Client: The target is the transcriptional regulatory protein DegU from Bifidobacterium bohemicum, possibly just one domain of it. Its sequence is: MRTPQLIAAIHSVAQGDAILTPRVTRQVIERGVPRALPAAQREHIRALFSTLSPREADIARLIADGLSNAEIADRLVIQQASVRRNVSRILAKLGLRDRVQIAVEWYRSGM

The starting binder is a nanobody of 113 residues: DVQLQASGGGSVQAGGSLRLSCVASQNVLDFEWTGWYRQVPGSQRERVALIFDDELDYAGSVEGRFTISRDNAKNSIYLQMNNLKPEDSAVYYCRAGDGSDYWGQGTQVTVSS

Modelled complex:
Amino acid sequence: MRTPQLIAAIHSVAQGDAILTPRVTRQVIERGVPRALPAAQREHIRALFSTLSPREADIARLIADGLSNAEIADRLVIQQASVRRNVSRILAKLGLRDRVQIAVEWYRSGM
Amino acid sequence: DVQLQASGGGSVQAGGSLRLSCVASQNVLDFEWTGWYRQVPGSQRERVALIFDDELDYAGSVEGRFTISRDNAKNSIYLQMNNLKPEDSAVYYCRAGDGSDYWGQGTQVTVSS
Repeated sequence: MRTPQLIAAIHSVAQGDAILTPRVTRQVIERGVPRALPAAQREHIRALFSTLSPREADIARLIADGLSNAEIADRLVIQQASVRRNVSRILAKLGLRDRVQIAVEWYRSGM
Repeated sequence: DVQLQASGGGSVQAGGSLRLSCVASQNVLDFEWTGWYRQVPGSQRERVALIFDDELDYAGSVEGRFTISRDNAKNSIYLQMNNLKPEDSAVYYCRAGDGSDYWGQGTQVTVSS
């Protein structure tokens, strides 16, 4: 995937027009994510993810796997309102602006 | 439009205390969460402390030293910082979310040895 197409894919996911698939996720990492972080930085990111509750961690993982809020709600057998609330909490605890950043930080940490 | 005004930064010696304030342009109870972040130049902003309806959340590096609170009558969020250390030096930002994401302007905290 070329750089302009990668940028368009990121915008589509951020706007809710597309789901972050494993193939697109790999391409984002290869083209738009810096090389592997020093061990101390990876450990810091992993420490941040460890501050999440078990439910929050499950939802963060599913977001990184590319599931939508509806798919997460179905998988965990909870309401979409609960998923949205958890996503908001995850973003706040991780200091991130949007769902794409959850997936990026997940992969940067080597999880 | 939602606005957050942070203040209370300054210089103190290690072991000292400061209290940061953040005044919101709307009722602070209308936010799903509120909190404080900090940033050292060249680094990403990091979480310091958050308030949710059912939980207070602190970064491990500040737990026991910092206390987050809010005053609904004044539409304000506070960060009481005690036993300050040089590594607490940063620009501090208040942040709030209600489905959308809002940032205040920064206030500088400098802790000298």

Where does it sit?

Consultant: On a helix carrying target Ser88, Arg89, Ala92 and Lys93, and on the loop that follows. All structures and binding effects here come from computation, not measurement. Numbering is sequential along each chain, with no antibody scheme.

Binder Glu32 and Trp33, in CDR1, hydrogen bond to target Ser88. In CDR2, Leu50 and Phe52 rest against the helix, Asp54 forms a salt bridge with target Arg89, and Glu55 pairs with both Arg89 and Lys93. Framework Tyr37 and CDR3 Arg95 hydrogen bond to the target backbone at Ala92 and Leu96, respectively.

Client: Compare each mutant with its parent, the best design so far. Which way does binding move with p.Gly97Met?

Consultant: Upward: predicted binding improves. Binder Gly97, in CDR3, has no steady target contact, whereas methionine grazes target Ser88. So light a touch hardly explains the gain, though replacing glycine may also steady the loop. This mutant becomes the parent.

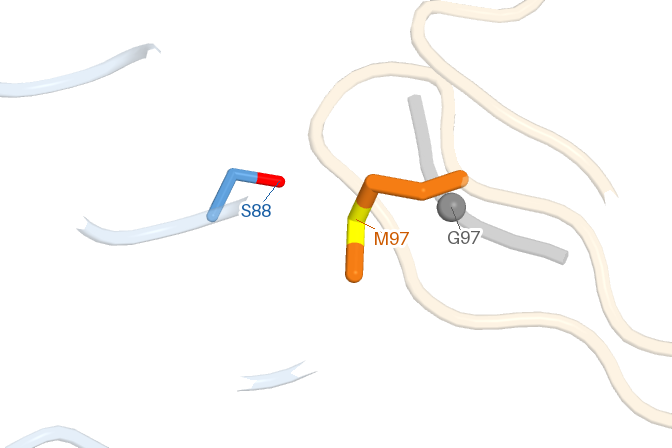
The p.Gly97Met replacement beside target Ser88, with the old side chain gray, the new one orange and the target blue. These views use one predicted model apiece and draw its polar contacts as dashes; the text counts only contacts that most of the models share.

Client: How does p.Met97Leu alter the interaction?

Consultant: The predicted interaction is diminished. Both side chains only brush target Serine 88, so the contacts don't separate them. Perhaps flexible, unbranched methionine fits more easily than branched leucine. Met97 stays.

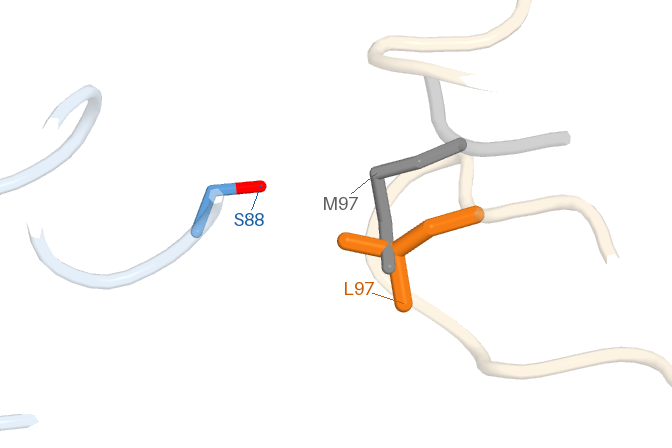
The p.Met97Leu replacement beside target Ser88.

Client: Weaker or stronger with p.Asp57Leu?

Consultant: Much weaker, in the prediction. In the parent, CDR2 Asp57 lies against target Lys93; with leucine, the binder cannot be placed reliably. Removing a negative charge beside that lysine is a plausible cause. Asp57 is kept.

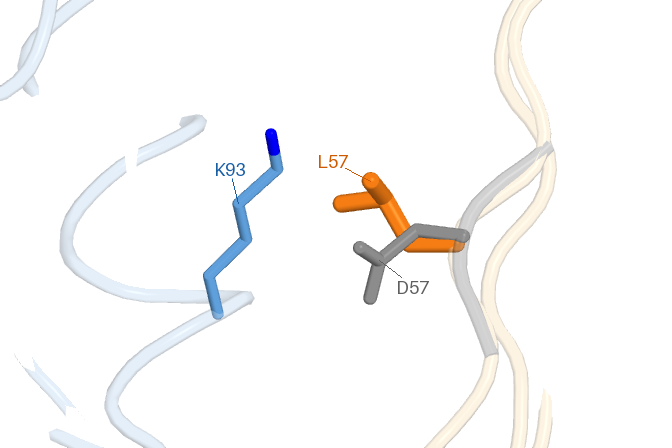
The p.Asp57Leu mutant laid onto the parent's pose, with target Lys93.

Client: In which direction does p.Phe52Tyr take binding?

Consultant: Sharply downward, as modelled. Binder Phe52 nestles against target Arg89, Ala92 and Lys93, while the tyrosine mutant has no trustworthy arrangement. The ring probably covers alanine and the hydrocarbon stems of the charged residues, where an added hydroxyl may lack room or a partner. The parent stands.

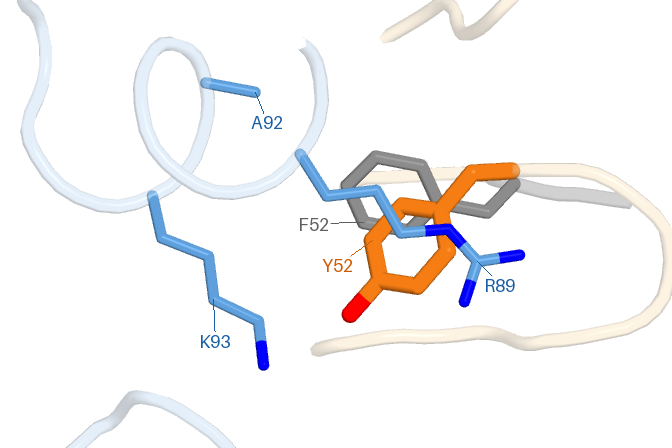
The p.Phe52Tyr replacement with target Arg89, Ala92 and Lys93.

Client: What does p.Asp54Thr do to the interaction?

Consultant: It leaves the computed interaction about the same. Threonine gives up the salt bridge to target Arg89 and makes no lasting contact, and binder Glu55 loses its bridge to target Lys93. Those pairings appear dispensable, perhaps because water competes for them. With no clear gain, Asp54 remains.

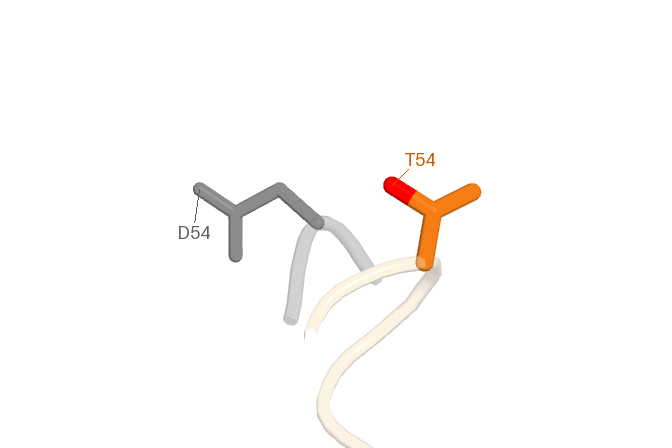
The p.Asp54Thr replacement, with the parent laid onto the mutant's pose and no target residue near enough to draw.

Client: Is the binder weaker or stronger with p.Phe52Arg?

Consultant: Far weaker, by prediction. The ring's packing on the helix gives way to an uncertain placement. Arginine would bring positive charge next to target Arg89 and Lys93, but neutral tyrosine also fares badly, so repulsion is probably only part of it. Phe52 stays.

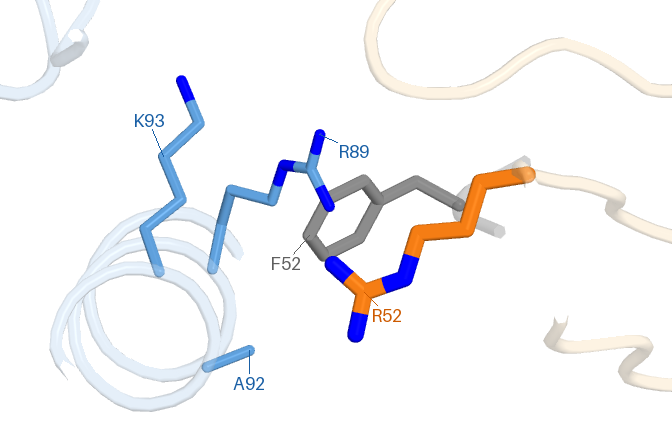
The p.Phe52Arg replacement with target Arg89, Ala92 and Lys93.

Client: Which way does binding go with p.Leu50Gly?

Consultant: Downward: predicted binding deteriorates greatly. Binder Leu50 sits against target Ala92 and Lys93, and without its side chain no dependable complex emerges. Glycine likely leaves a hollow in the hydrophobic contact and may loosen the backbone. Leu50 is retained.

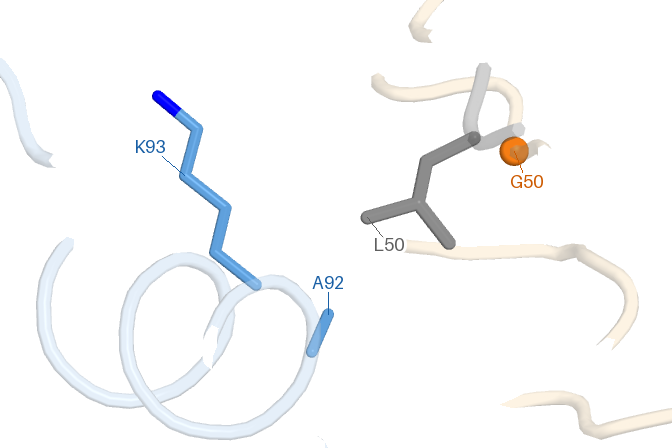
The p.Leu50Gly replacement with target Ala92 and Lys93.

Client: How does p.Phe52Ser affect the interaction?

Consultant: The modelled interaction is greatly diminished. The mutant has no convincing pose, and small, polar serine presumably cannot cover target Arg89, Ala92 and Lys93 as the ring does. Taken with tyrosine and arginine, this suggests a need for both phenylalanine's shape and its nonpolar character. The parent is unchanged.

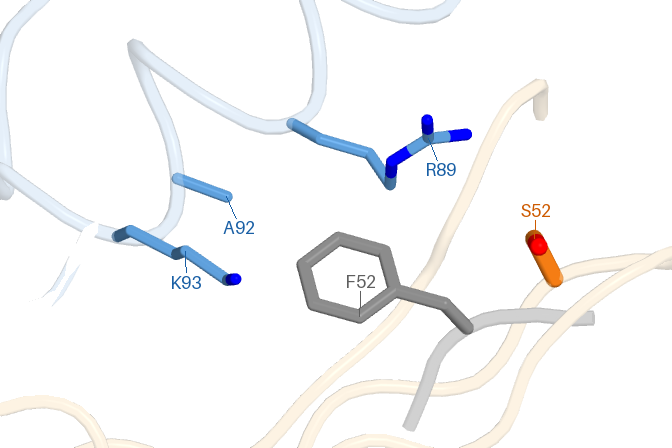
The p.Phe52Ser replacement with target Arg89, Ala92 and Lys93.

Client: Weaker or stronger with p.Arg95Ser?

Consultant: Weaker, as computed. In this parent, binder Arg95 only skims target Leu91, Leu96 and Arg97, and serine makes no stable contact. Arginine's reach toward the target loop may matter even when its touch is light, and it stays.

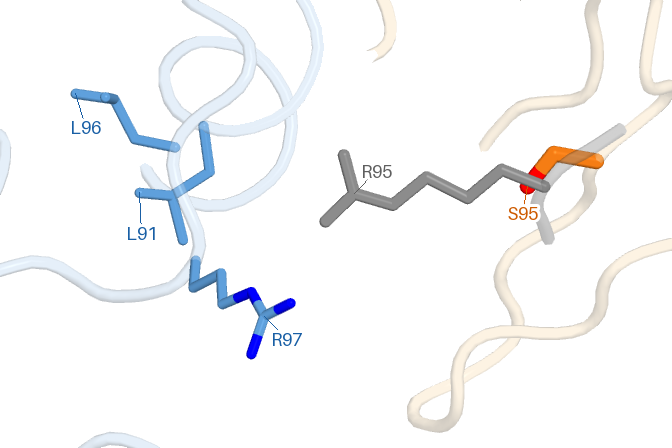
The p.Arg95Ser replacement with target Leu91, Leu96 and Arg97.

Client: What is the direction of any change with p.Leu50Phe?

Consultant: Downward: binding is expected to deteriorate. Leucine fits against target Ala92 and Lys93, whereas the phenylalanine mutant cannot be positioned with confidence. Both are hydrophobic, so the ring may simply be too bulky or too flat. Leu50 is kept.

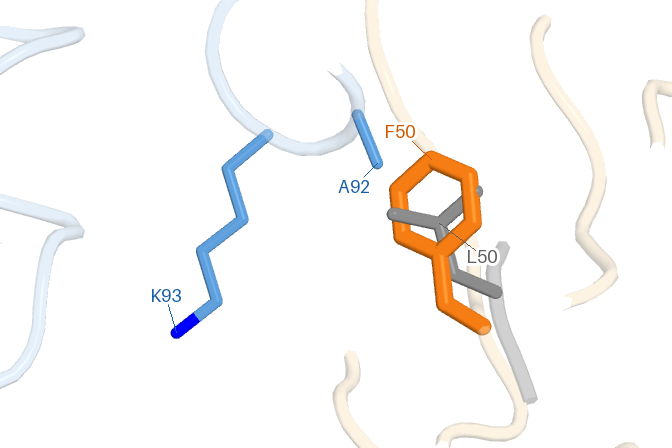
The p.Leu50Phe replacement with target Ala92 and Lys93.

Client: How does p.Trp33Phe alter the interaction?

Consultant: The predicted interaction is enhanced. Binder Trp33 hydrogen bonds to target Ser88 and leans on Ala92; phenylalanine loses the bond but packs against both. The smaller ring may sit more snugly on the helix. The gain comes despite losing the bridges from binder Asp54 to target Arg89 and binder Glu55 to target Lys93. The parent is now p.Trp33Phe/p.Gly97Met.

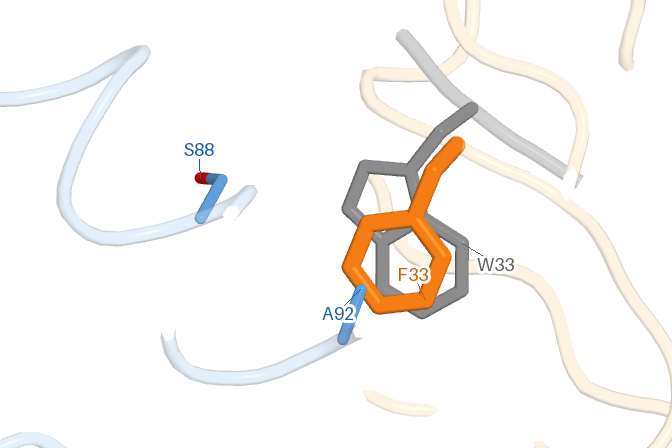
The p.Trp33Phe replacement with target Ser88 and Ala92.

Client: On this parent, is p.Leu50Phe weaker or stronger?

Consultant: Much weaker, the prediction says. Leucine's contacts with target Ala92 and Lys93 again give way to an unreliable pose. Shrinking binder residue 33, which shares Ala92, apparently opens no useful room for a ring at 50. Leucine stays.

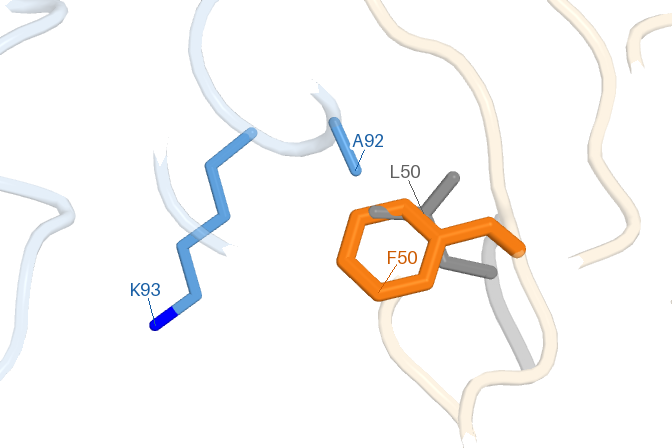
The p.Leu50Phe replacement in the Phe33 parent, with target Ala92 and Lys93.

Client: Which way does p.Phe33Leu move binding?

Consultant: Steeply downward, as modelled. Binder Phe33 covers target Ser88 and Ala92, while the leucine mutant finds no credible placement. Being hydrophobic seems insufficient here; a broad, flat ring may be needed. Phe33 remains.

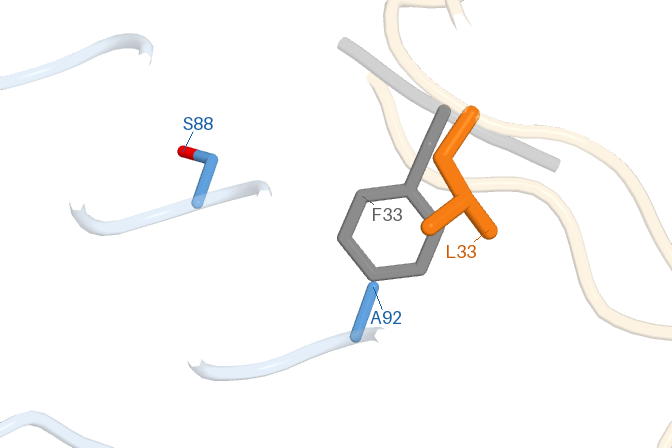
The p.Phe33Leu replacement with target Ser88 and Ala92.

Client: What does p.Glu55Asp do to the interaction?

Consultant: The computed interaction is enhanced. Either acid at this CDR2 position forms a salt bridge with target Arg89, so the contacts alone don't explain it. Aspartate is one methylene shorter and may give up less freedom in making the same pairing. Asp55 joins the parent.

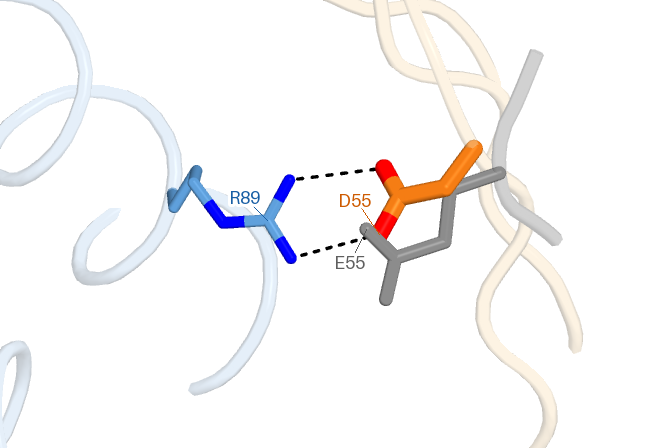
The p.Glu55Asp replacement with target Arg89.

Client: Weaker or stronger with p.Glu32Asp?

Consultant: Neither: predicted binding is about the same. Both acids hydrogen bond to target Ser88 and rest against it, so either length seems to serve. Binder Arg95 gains a hydrogen bond to the backbone of target Leu91, without evident benefit. Glu32 is kept.

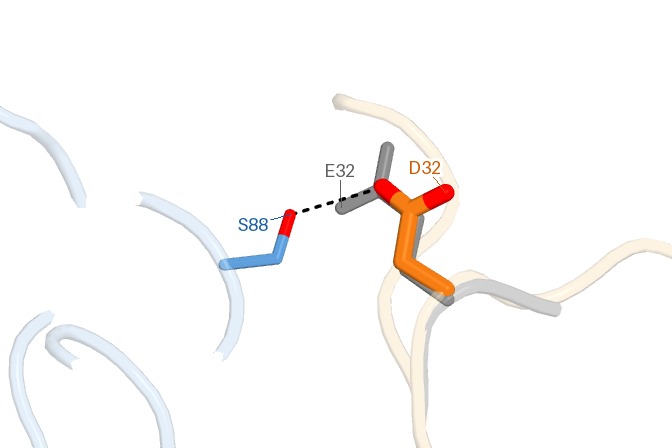
The p.Glu32Asp replacement with target Ser88.

Client: In which direction does binding go with p.Met97Ser?

Consultant: Downward: modelled binding deteriorates. Binder Met97 now lightly touches target Leu91 and Arg97. Serine holds no steady contact, and binder Glu32 stops packing against target Ser88. Since glycine, leucine and serine all trail methionine, a long, flexible side chain may suit this edge of the site. Met97 stays.

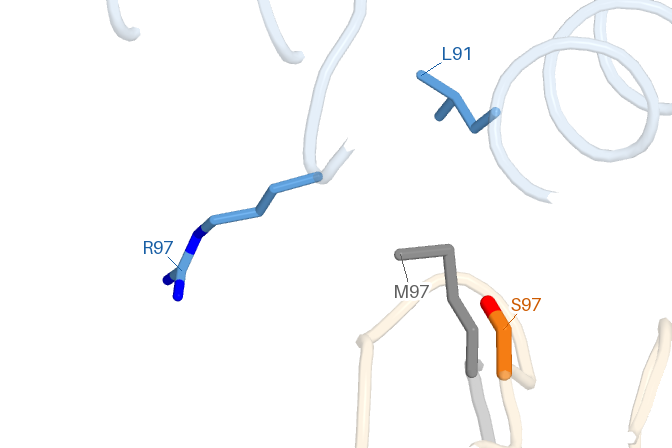
The p.Met97Ser replacement with target Leu91 and Arg97.

Client: How does p.Phe33Ile change the interaction?

Consultant: The predicted interaction is greatly diminished. Isoleucine still meets target Ser88 and Ala92 and adds Arg89, while binder Met97 gains Ala92. However, binder Glu32 loses its hydrogen bond and packing with Ser88, and binder Phe52 trades target Ala92 for Lys93. The branched side chain may shift the whole fit in a way the new contacts cannot repay. Phe33 is retained.

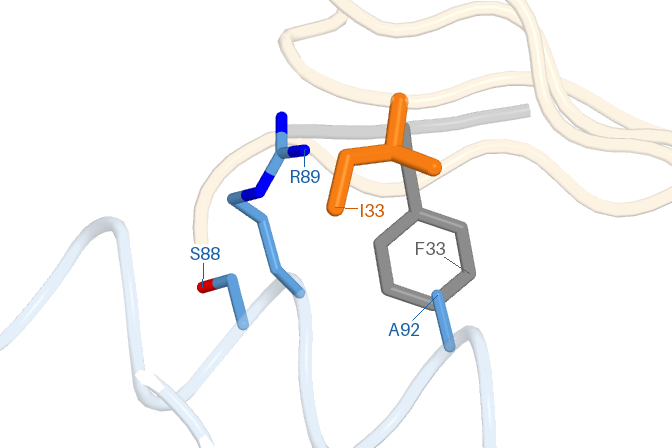
The p.Phe33Ile replacement with target Ser88, Arg89 and Ala92.

Client: Which design comes out best overall?

Consultant: The p.Trp33Phe/p.Glu55Asp/p.Gly97Met mutant, predicted to bind far better than the start, with moderate confidence in its interface. Its sequence is: DVQLQASGGGSVQAGGSLRLSCVASQNVLDFEFTGWYRQVPGSQRERVALIFDDDLDYAGSVEGRFTISRDNAKNSIYLQMNNLKPEDSAVYYCRAMDGSDYWGQGTQVTVSS

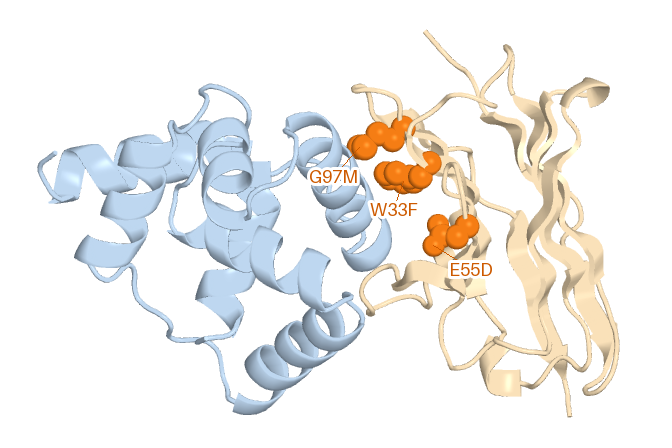
The whole final complex, with the target pale blue, the binder pale orange and the side chains from p.Trp33Phe/p.Glu55Asp/p.Gly97Met as orange spheres.

Client: So what does this target want from a binder?

Consultant: The predictions favor a closely fitted nonpolar patch around target Ala92. On the binder, that means an aromatic ring at 33, preferably phenylalanine, with leucine at 50 and phenylalanine at 52. Around that patch they favor acids: aspartate at 55 for target Arg89, aspartate at 57 near target Lys93, and either acid at 32 for target Ser88. The acid at binder 54 appears optional.

In CDR3, they favor the long side chains of Met97 and Arg95, the latter hydrogen bonding to the backbone of target Leu96. The framework also takes part, though no mutant tests it: binder Tyr37 hydrogen bonds to the backbone of target Ala92, binder Gln44 to target His44, and binder Arg47 lies against target Thr51 and Lys93.

The predictions argue against leucine or isoleucine at binder 33, glycine or phenylalanine at 50, polar or charged groups at 52, leucine at 57, and shorter side chains at 95 or 97. Within the central patch, even a chemically similar replacement can carry a large predicted cost.